The target is the outer membrane lipoprotein carrier protein LolA from an unclassified Sulfurovum.

Target sequence: MKKTLFILSLTIISLCSQTVNFKETKFVEALELYTYRDGNVSYDDVKTIVRYRDGKTITKVDNNLTVHGDDNELLTTINLNEKPEVALYFRLTKALFSKNFESLKENFKIEKRDKKYQFEPTDDTKEVVSNIELSLKADESVDFFIINFTNRDTIKIEAK

Starting minibinder sequence: MEEEERRRLYEEMLERNAELREQFRELREAVDLLSDPELAREFRELRRQFREAYLAFERGEPDGGARFEAVQRRVIEFLEKVQRRFGRRR

Here is the predicted structure of the unmutated complex.
Amino acid sequence: MKKTLFILSLTIISLCSQTVNFKETKFVEALELYTYRDGNVSYDDVKTIVRYRDGKTITKVDNNLTVHGDDNELLTTINLNEKPEVALYFRLTKALFSKNFESLKENFKIEKRDKKYQFEPTDDTKEVVSNIELSLKADESVDFFIINFTNRDTIKIEAK
Amino acid sequence: MEEEERRRLYEEMLERNAELREQFRELREAVDLLSDPELAREFRELRRQFREAYLAFERGEPDGGARFEAVQRRVIEFLEKVQRRFGRRR
């Protein structure tokens, strides 16, 4: 029956939805402070949702971010056209998690040795990012990546 | 504190976060150059307060914006104090 087949197709698509659990380690160099956060990210072609264990949620649709606190209170809305460094961060993390390295070749020189990647910026991205390190697991899924910023801050994301 | 004022403060502090951290780096460097034990002690106390406010802000705590703003005022005041030390004629 056509209706049952359609439902199975939707179920199969839902099972292929991508949600990645992660551990975030951030070094805030100005404060000499390490922060540690756990969360998950869910994404498709249109929407990205980052949920932290402490309850904070960041939702990206097109060029807009909305940030909600732990009680689902709206904290802010960010127009990414006005915040290019934030937009860059989300573009980089999405490309790294999805292994869409081709989209990064216009901004980075990419060197691969076995299951490890090094990304060295080649354009004005080097004003913000010093380099990126990425490691794959044996099954070729992302293990972790580290973004080193020119201000000496770092963000490490470990897939769990 | 009213929710609207908390949201306003949060948004202001979010916009100023990167600049405030740069100002704090400048302050750290200036305090190091002056080699004044009293200023070094004041800087360490301010850094402790900044770290606490930063974490509250990152977690989205209800008073995080106000706490961050209070630290911002102290950082700016201390930076002005230190800058006058460099520019002062004796």

All structures and binding outcomes here are predictions from modeled target–binder complexes, not measurements.

## Mutant 1: P62R

With P62R on the binder, predicted affinity increases relative to the starting design. The proline, in the loop after helix 2, has no stable contact with the target. Arginine forms salt bridges with target D71 and E73, so the gain probably comes from bringing a long, positive side chain to this acidic loop. This mutant becomes the current lead.

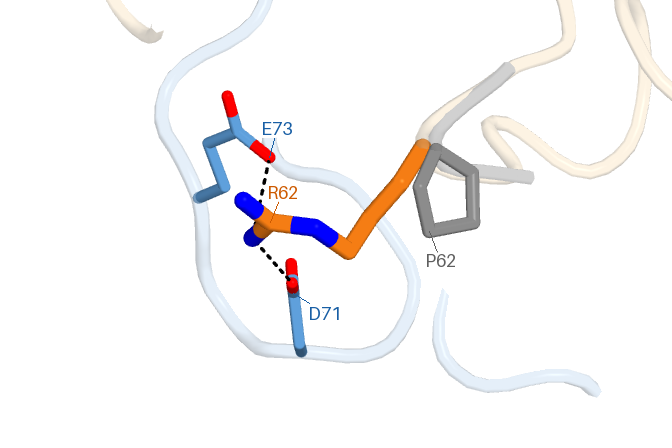
P62R beside target D71 and E73, with the old side chain in gray, the new one in orange and target residues in blue. The close-ups each come from a single predicted structure, whose polar contacts are dashed; the discussion ignores those that don't recur across predictions.

## Mutant 2: E11T

E11T leaves the binder an about equally good one in the predictions. This helix 1 glutamate hydrogen-bonds to target T76 and rests against it. The shorter threonine keeps the hydrogen bond but loses the packing, and binder E15 loses its salt bridge to target K83. A small polar side chain seems sufficient here, but the lead is unchanged.

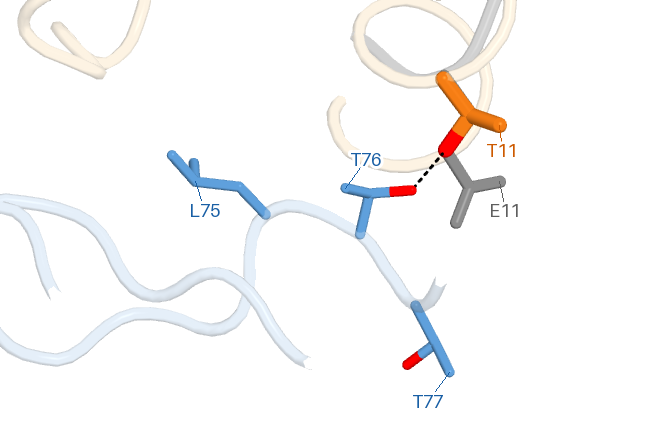
E11T with target L75, T76 and T77.

## Mutant 3: F24L

In the presence of F24L, modeled binding appears diminished. The phenylalanine in helix 1 lies against target L31, whereas leucine only grazes A30 and L31. Binder R28 also loses its hydrogen bond to the backbone of target E29. Leucine probably lacks the reach to cover L31, and the substitution is dropped.

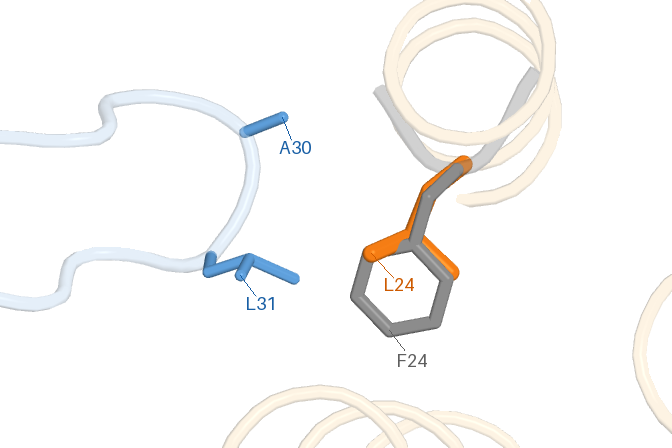
F24L with target A30 and L31.

## Mutant 4: Y10L

With Y10L, predicted affinity falls far below that of the current lead. Both side chains pack from helix 1 against target L75 and T76, so the local contacts do not explain so large a loss. Further away, binder E58, R59 and R62 lose contacts with target R37, D54 and D71, respectively. The larger ring may help seat the binder as a whole, and tyrosine stays.

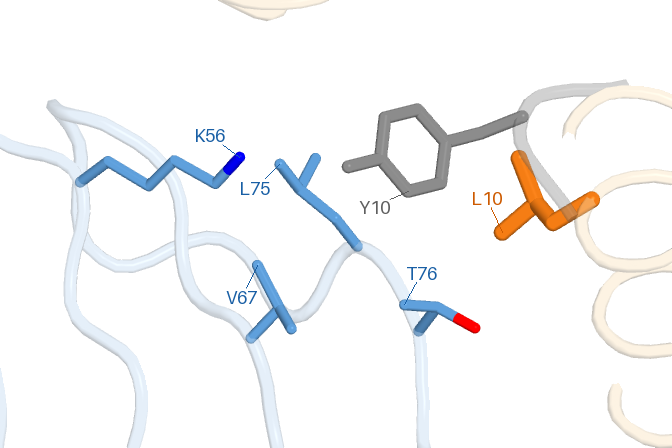
Y10L with target K56, V67, L75 and T76.

## Mutant 5: E58Q

E58Q gives a weaker predicted binder. The glutamate in helix 2 forms salt bridges with target K26 and R37, along with backbone hydrogen bonds to R37 and K56. Glutamine merely rests against target T35 and R37, and nearby binder R62 loses its bridge to target E73. Because the two side chains are similar in size, the negative charge is probably what suits this basic patch. Glutamate is retained.

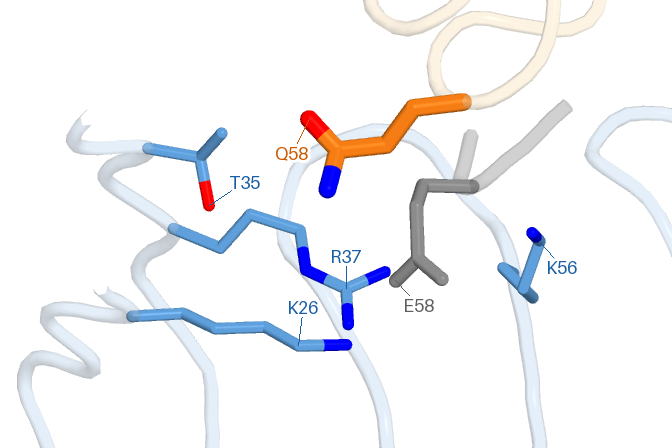
E58Q with target K26, T35, R37 and K56.

## Mutant 6: R7N/F50M

With R7N/F50M, computed binding appears reduced. In helix 1, R7 packs against target L74 and L75; asparagine shifts to L75 and T76 and hydrogen-bonds to the T76 backbone. In helix 2, methionine keeps the phenylalanine's contact with target L31. Either the lost L74 contact or the missing ring could be responsible, and neither substitution is kept.

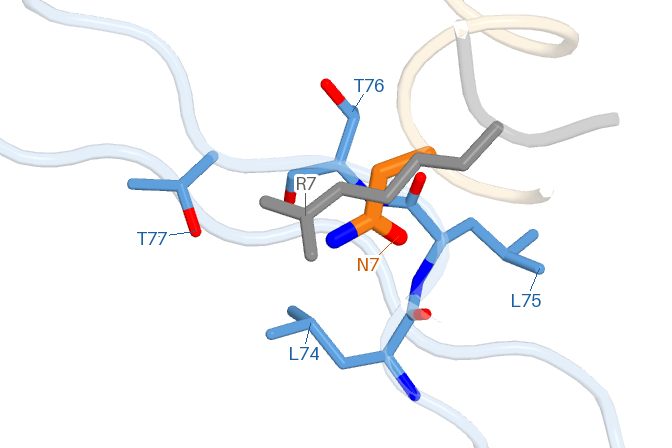
R7N with target L74, L75, T76 and T77.

## Mutant 7: E3P/L55I

With E3P/L55I, predicted affinity rises above that of the current lead. Near the start of helix 1, E3 sits close to the like-charged target E73. Proline packs against E73 instead, in a part of a helix that generally tolerates it. In helix 2, isoleucine keeps the leucine's contact with target L33 but not with T35.

Binder R6 gains a salt bridge to target D71 and packing against L75, and binder Y10 gains a hydrogen bond to target K56, although binder E58 loses its bridge to target R37. Relief of charge repulsion is a plausible cause, but the two substitutions cannot be separated. Both join P62R in the new lead.

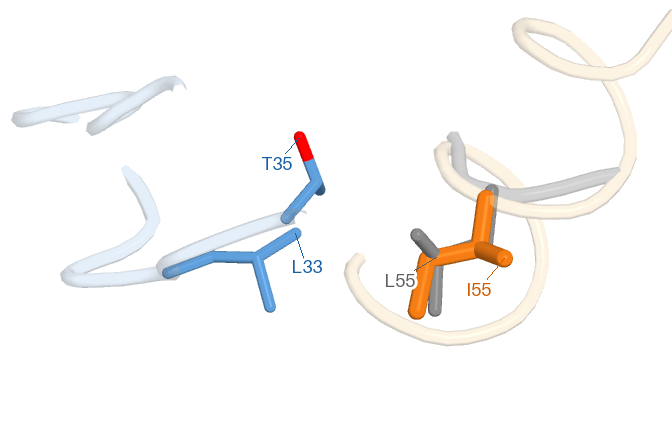
L55I with target L33 and T35.

## Mutant 8: R7K/R21L

R7K/R21L leaves the binder about as strong in the predictions. Lysine preserves the packing on target L74 and L75. Further along helix 1, R21 touches target A30 and forms a salt bridge with D153; leucine gives up that bridge for nonpolar contact with V28, A30 and L31. The exchange may be roughly even, and the lead stands.

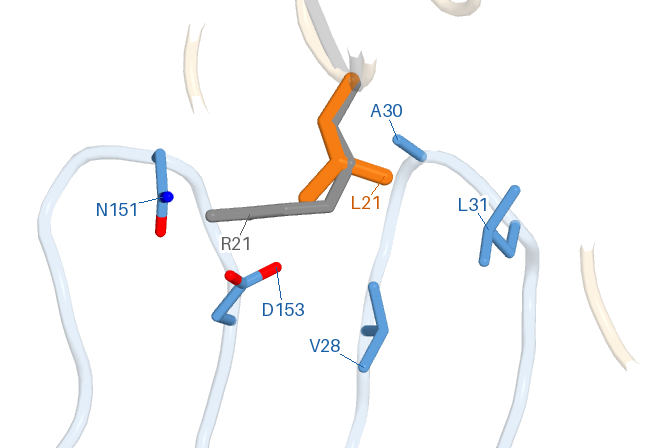
R21L with target V28, A30, L31, N151 and D153.

## Mutant 9: R7K/Q23M

In the presence of R7K/Q23M, modeled binding appears essentially unaffected. Lysine again lies along target L74 and L75, suggesting that its long aliphatic stem can stand in for arginine's. Position 23 in helix 1 has no lasting target contact as either residue. Neither substitution is adopted.

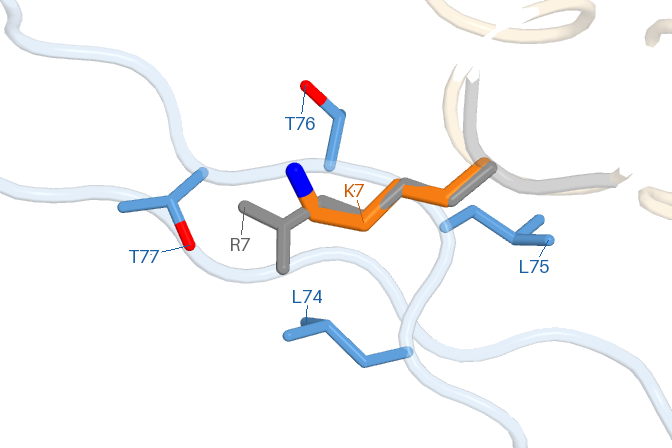
R7K with target L74, L75, T76 and T77.

## Mutant 10: R21L/F43Y

With R21L/F43Y, predicted affinity roughly matches that of the current lead. Leucine again trades the bridge to target D153 for packing on V28, A30 and L31. F43 in helix 2 makes no persistent target contact, and tyrosine only brushes target E32, apparently too lightly to matter. The lead is unchanged.

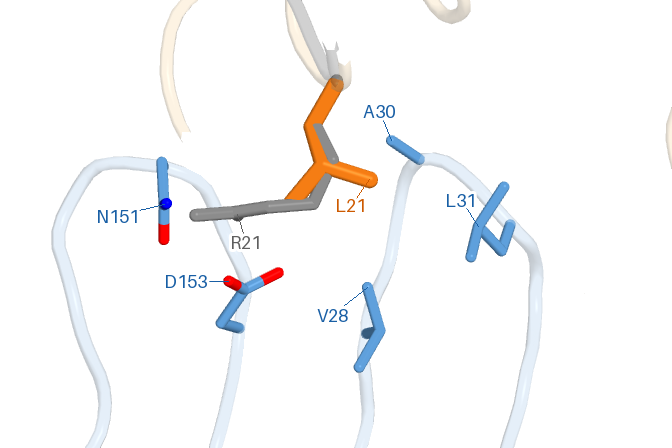
R21L with target V28, A30, L31, N151 and D153.

## Mutant 11: R21L/F24M

R21L/F24M yields a binder of similar predicted strength. L21 makes the same nonpolar contacts as before, while M24 preserves the phenylalanine's packing on target L31. Binder R47 also comes to rest on that leucine. The hydrophobic patch stays covered with no evident benefit, and the pair is set aside.

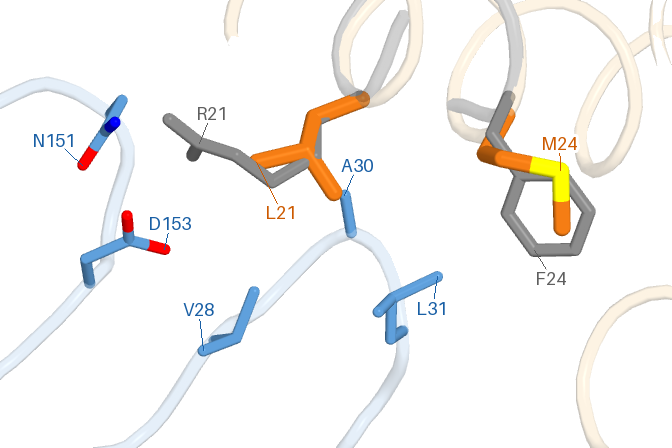
R21L and F24M with target V28, A30, L31, N151 and D153.

## Mutant 12: G64A

With G64A, computed binding appears diminished. Neither residue at this helix 3 position has a stable target contact. Elsewhere, the salt bridges from binder E15 to target K83 and from binder R21 to target D153 disappear, while helix 2 gains some packing. The added methyl group may disturb the turn into helix 3, but the contacts do not establish a cause. Glycine stays.

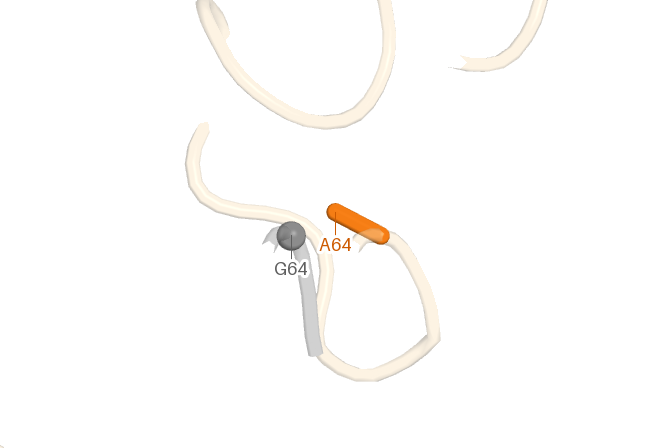
G64A, with no target residue close enough to be drawn.

## Mutant 13: E52V

With E52V, predicted affinity is about level with the current lead. This helix 2 position does not engage the target as glutamate or as valine. Binder R28 loses its hydrogen bond to the backbone of target A30, as it does in mutants 8 to 12, so that bond appears dispensable. Valine is not adopted.

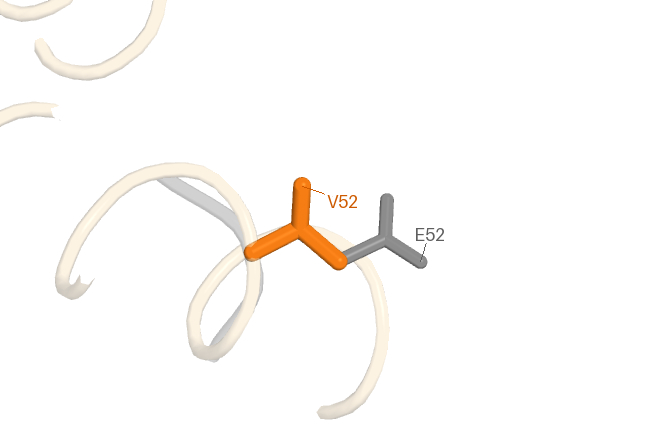
E52V, with no target residue near enough to be shown.

## Mutant 14: F24M

F24M alone leaves an about equally good binder in the models. Methionine maintains the packing on target L31, and binder R47 again joins it there. Set beside F24L, which was tested on an earlier lead, this suggests that position 24 needs hydrophobic reach more than an aromatic ring. The lead keeps its phenylalanine.

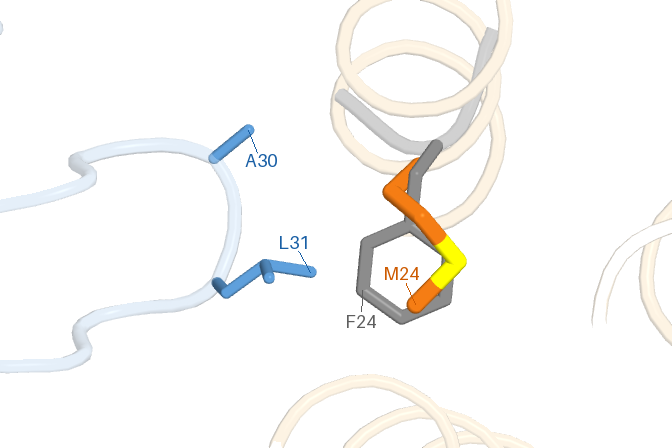
F24M with target A30 and L31.

## Mutant 15: R47N/F50M

In the presence of R47N/F50M, modeled binding appears weakened. R47 in helix 2 forms a salt bridge with target E32, while the short, neutral asparagine makes only glancing contact with L31. M50 still packs on target L31. The lost bridge is a reasonable explanation, but F50M occurs in both this mutant and mutant 6 and may contribute. Neither substitution is kept.

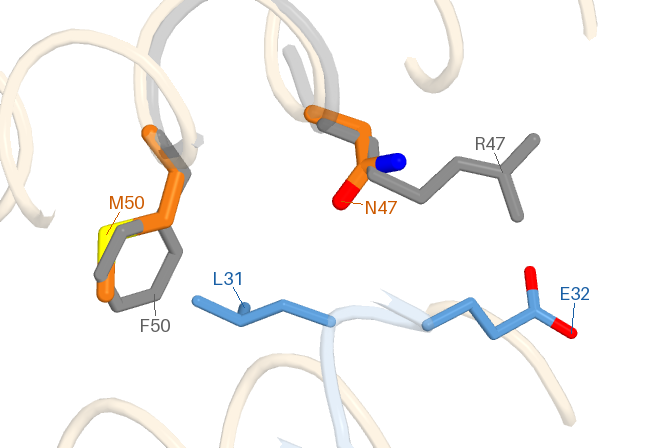
R47N and F50M with target L31 and E32.

## Mutant 16: R47E/F50H

With R47E/F50H, predicted affinity drops sharply, and no reliable bound arrangement emerges, so the new contacts are unknown. Glutamate would put a negative charge where arginine paired with target E32, and histidine would set a more polar ring against target L31. Either could be damaging, and both are discarded.

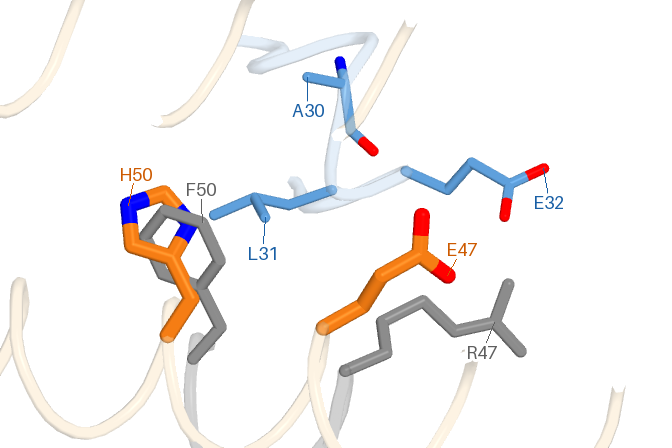
R47E and F50H, laid onto the earlier design's pose, with target A30, L31 and E32.

## Mutant 17: Y54D

Y54D leaves a much weaker predicted binder. In the lead, this helix 2 tyrosine spans target V28, L31 and L33, whereas aspartate touches only L31. The substitution probably uncovers the hydrophobic patch while placing a charge against it. Tyrosine is retained.

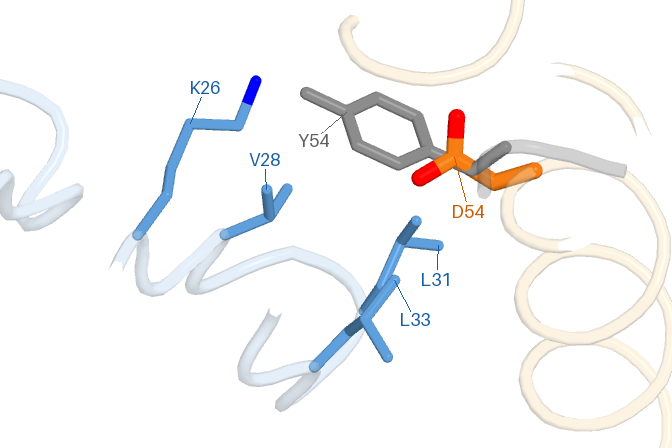
Y54D with target K26, V28, L31 and L33.

## Mutant 18: R90Q

With R90Q, computed binding appears essentially unchanged. The binder's C-terminal residue has no steady contact with the target in either form, so its charge seems unimportant. The lead stands.

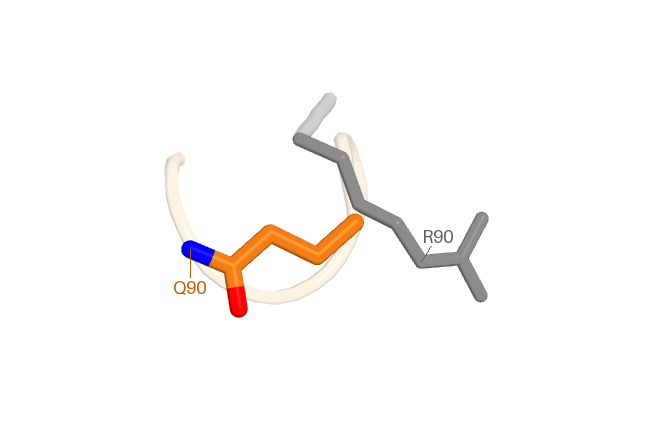
R90Q, with no target residue close enough to be drawn.

## Final design and target preferences

The best design overall is mutant 7, which carries E3P/L55I/P62R. It is predicted to bind better than the starting design, and its interface is modeled with confidence.

Final sequence: MEPEERRRLYEEMLERNAELREQFRELREAVDLLSDPELAREFRELRRQFREAYIAFERGERDGGARFEAVQRRVIEFLEKVQRRFGRRR

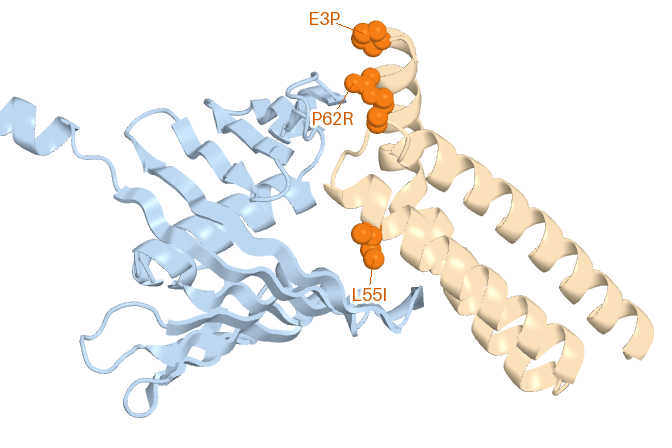
The whole final complex, with the target in pale blue, the binder in pale orange and side chains that differ from the start as orange spheres.

The predictions favor large hydrophobic side chains over target V28, L31 and L33. Binder Y54 covers this patch, supported by F24, F50 and I55. Position 24 accepts methionine, and position 21 accepts leucine in place of arginine. At target L75 and T76, the models favor tyrosine over leucine at binder position 10, flanked by a long arginine or lysine at 7 and a hydrogen-bonding residue at 11.

Around these patches, the predictions favor complementary charge: arginine at binder position 62 near target D71 and E73, and glutamate at 58 near target K26 and R37. On the evidence of paired substitutions only, they also favor arginine at 47 opposite target E32 and an uncharged residue at 3 beside target E73. They disfavor shortening the hydrophobic side chains at 10 and 24, placing aspartate at 54 and neutralizing 58. Changes at the edge of the interface or beyond it offer little, and even away from the target, binder G64 is best left as glycine.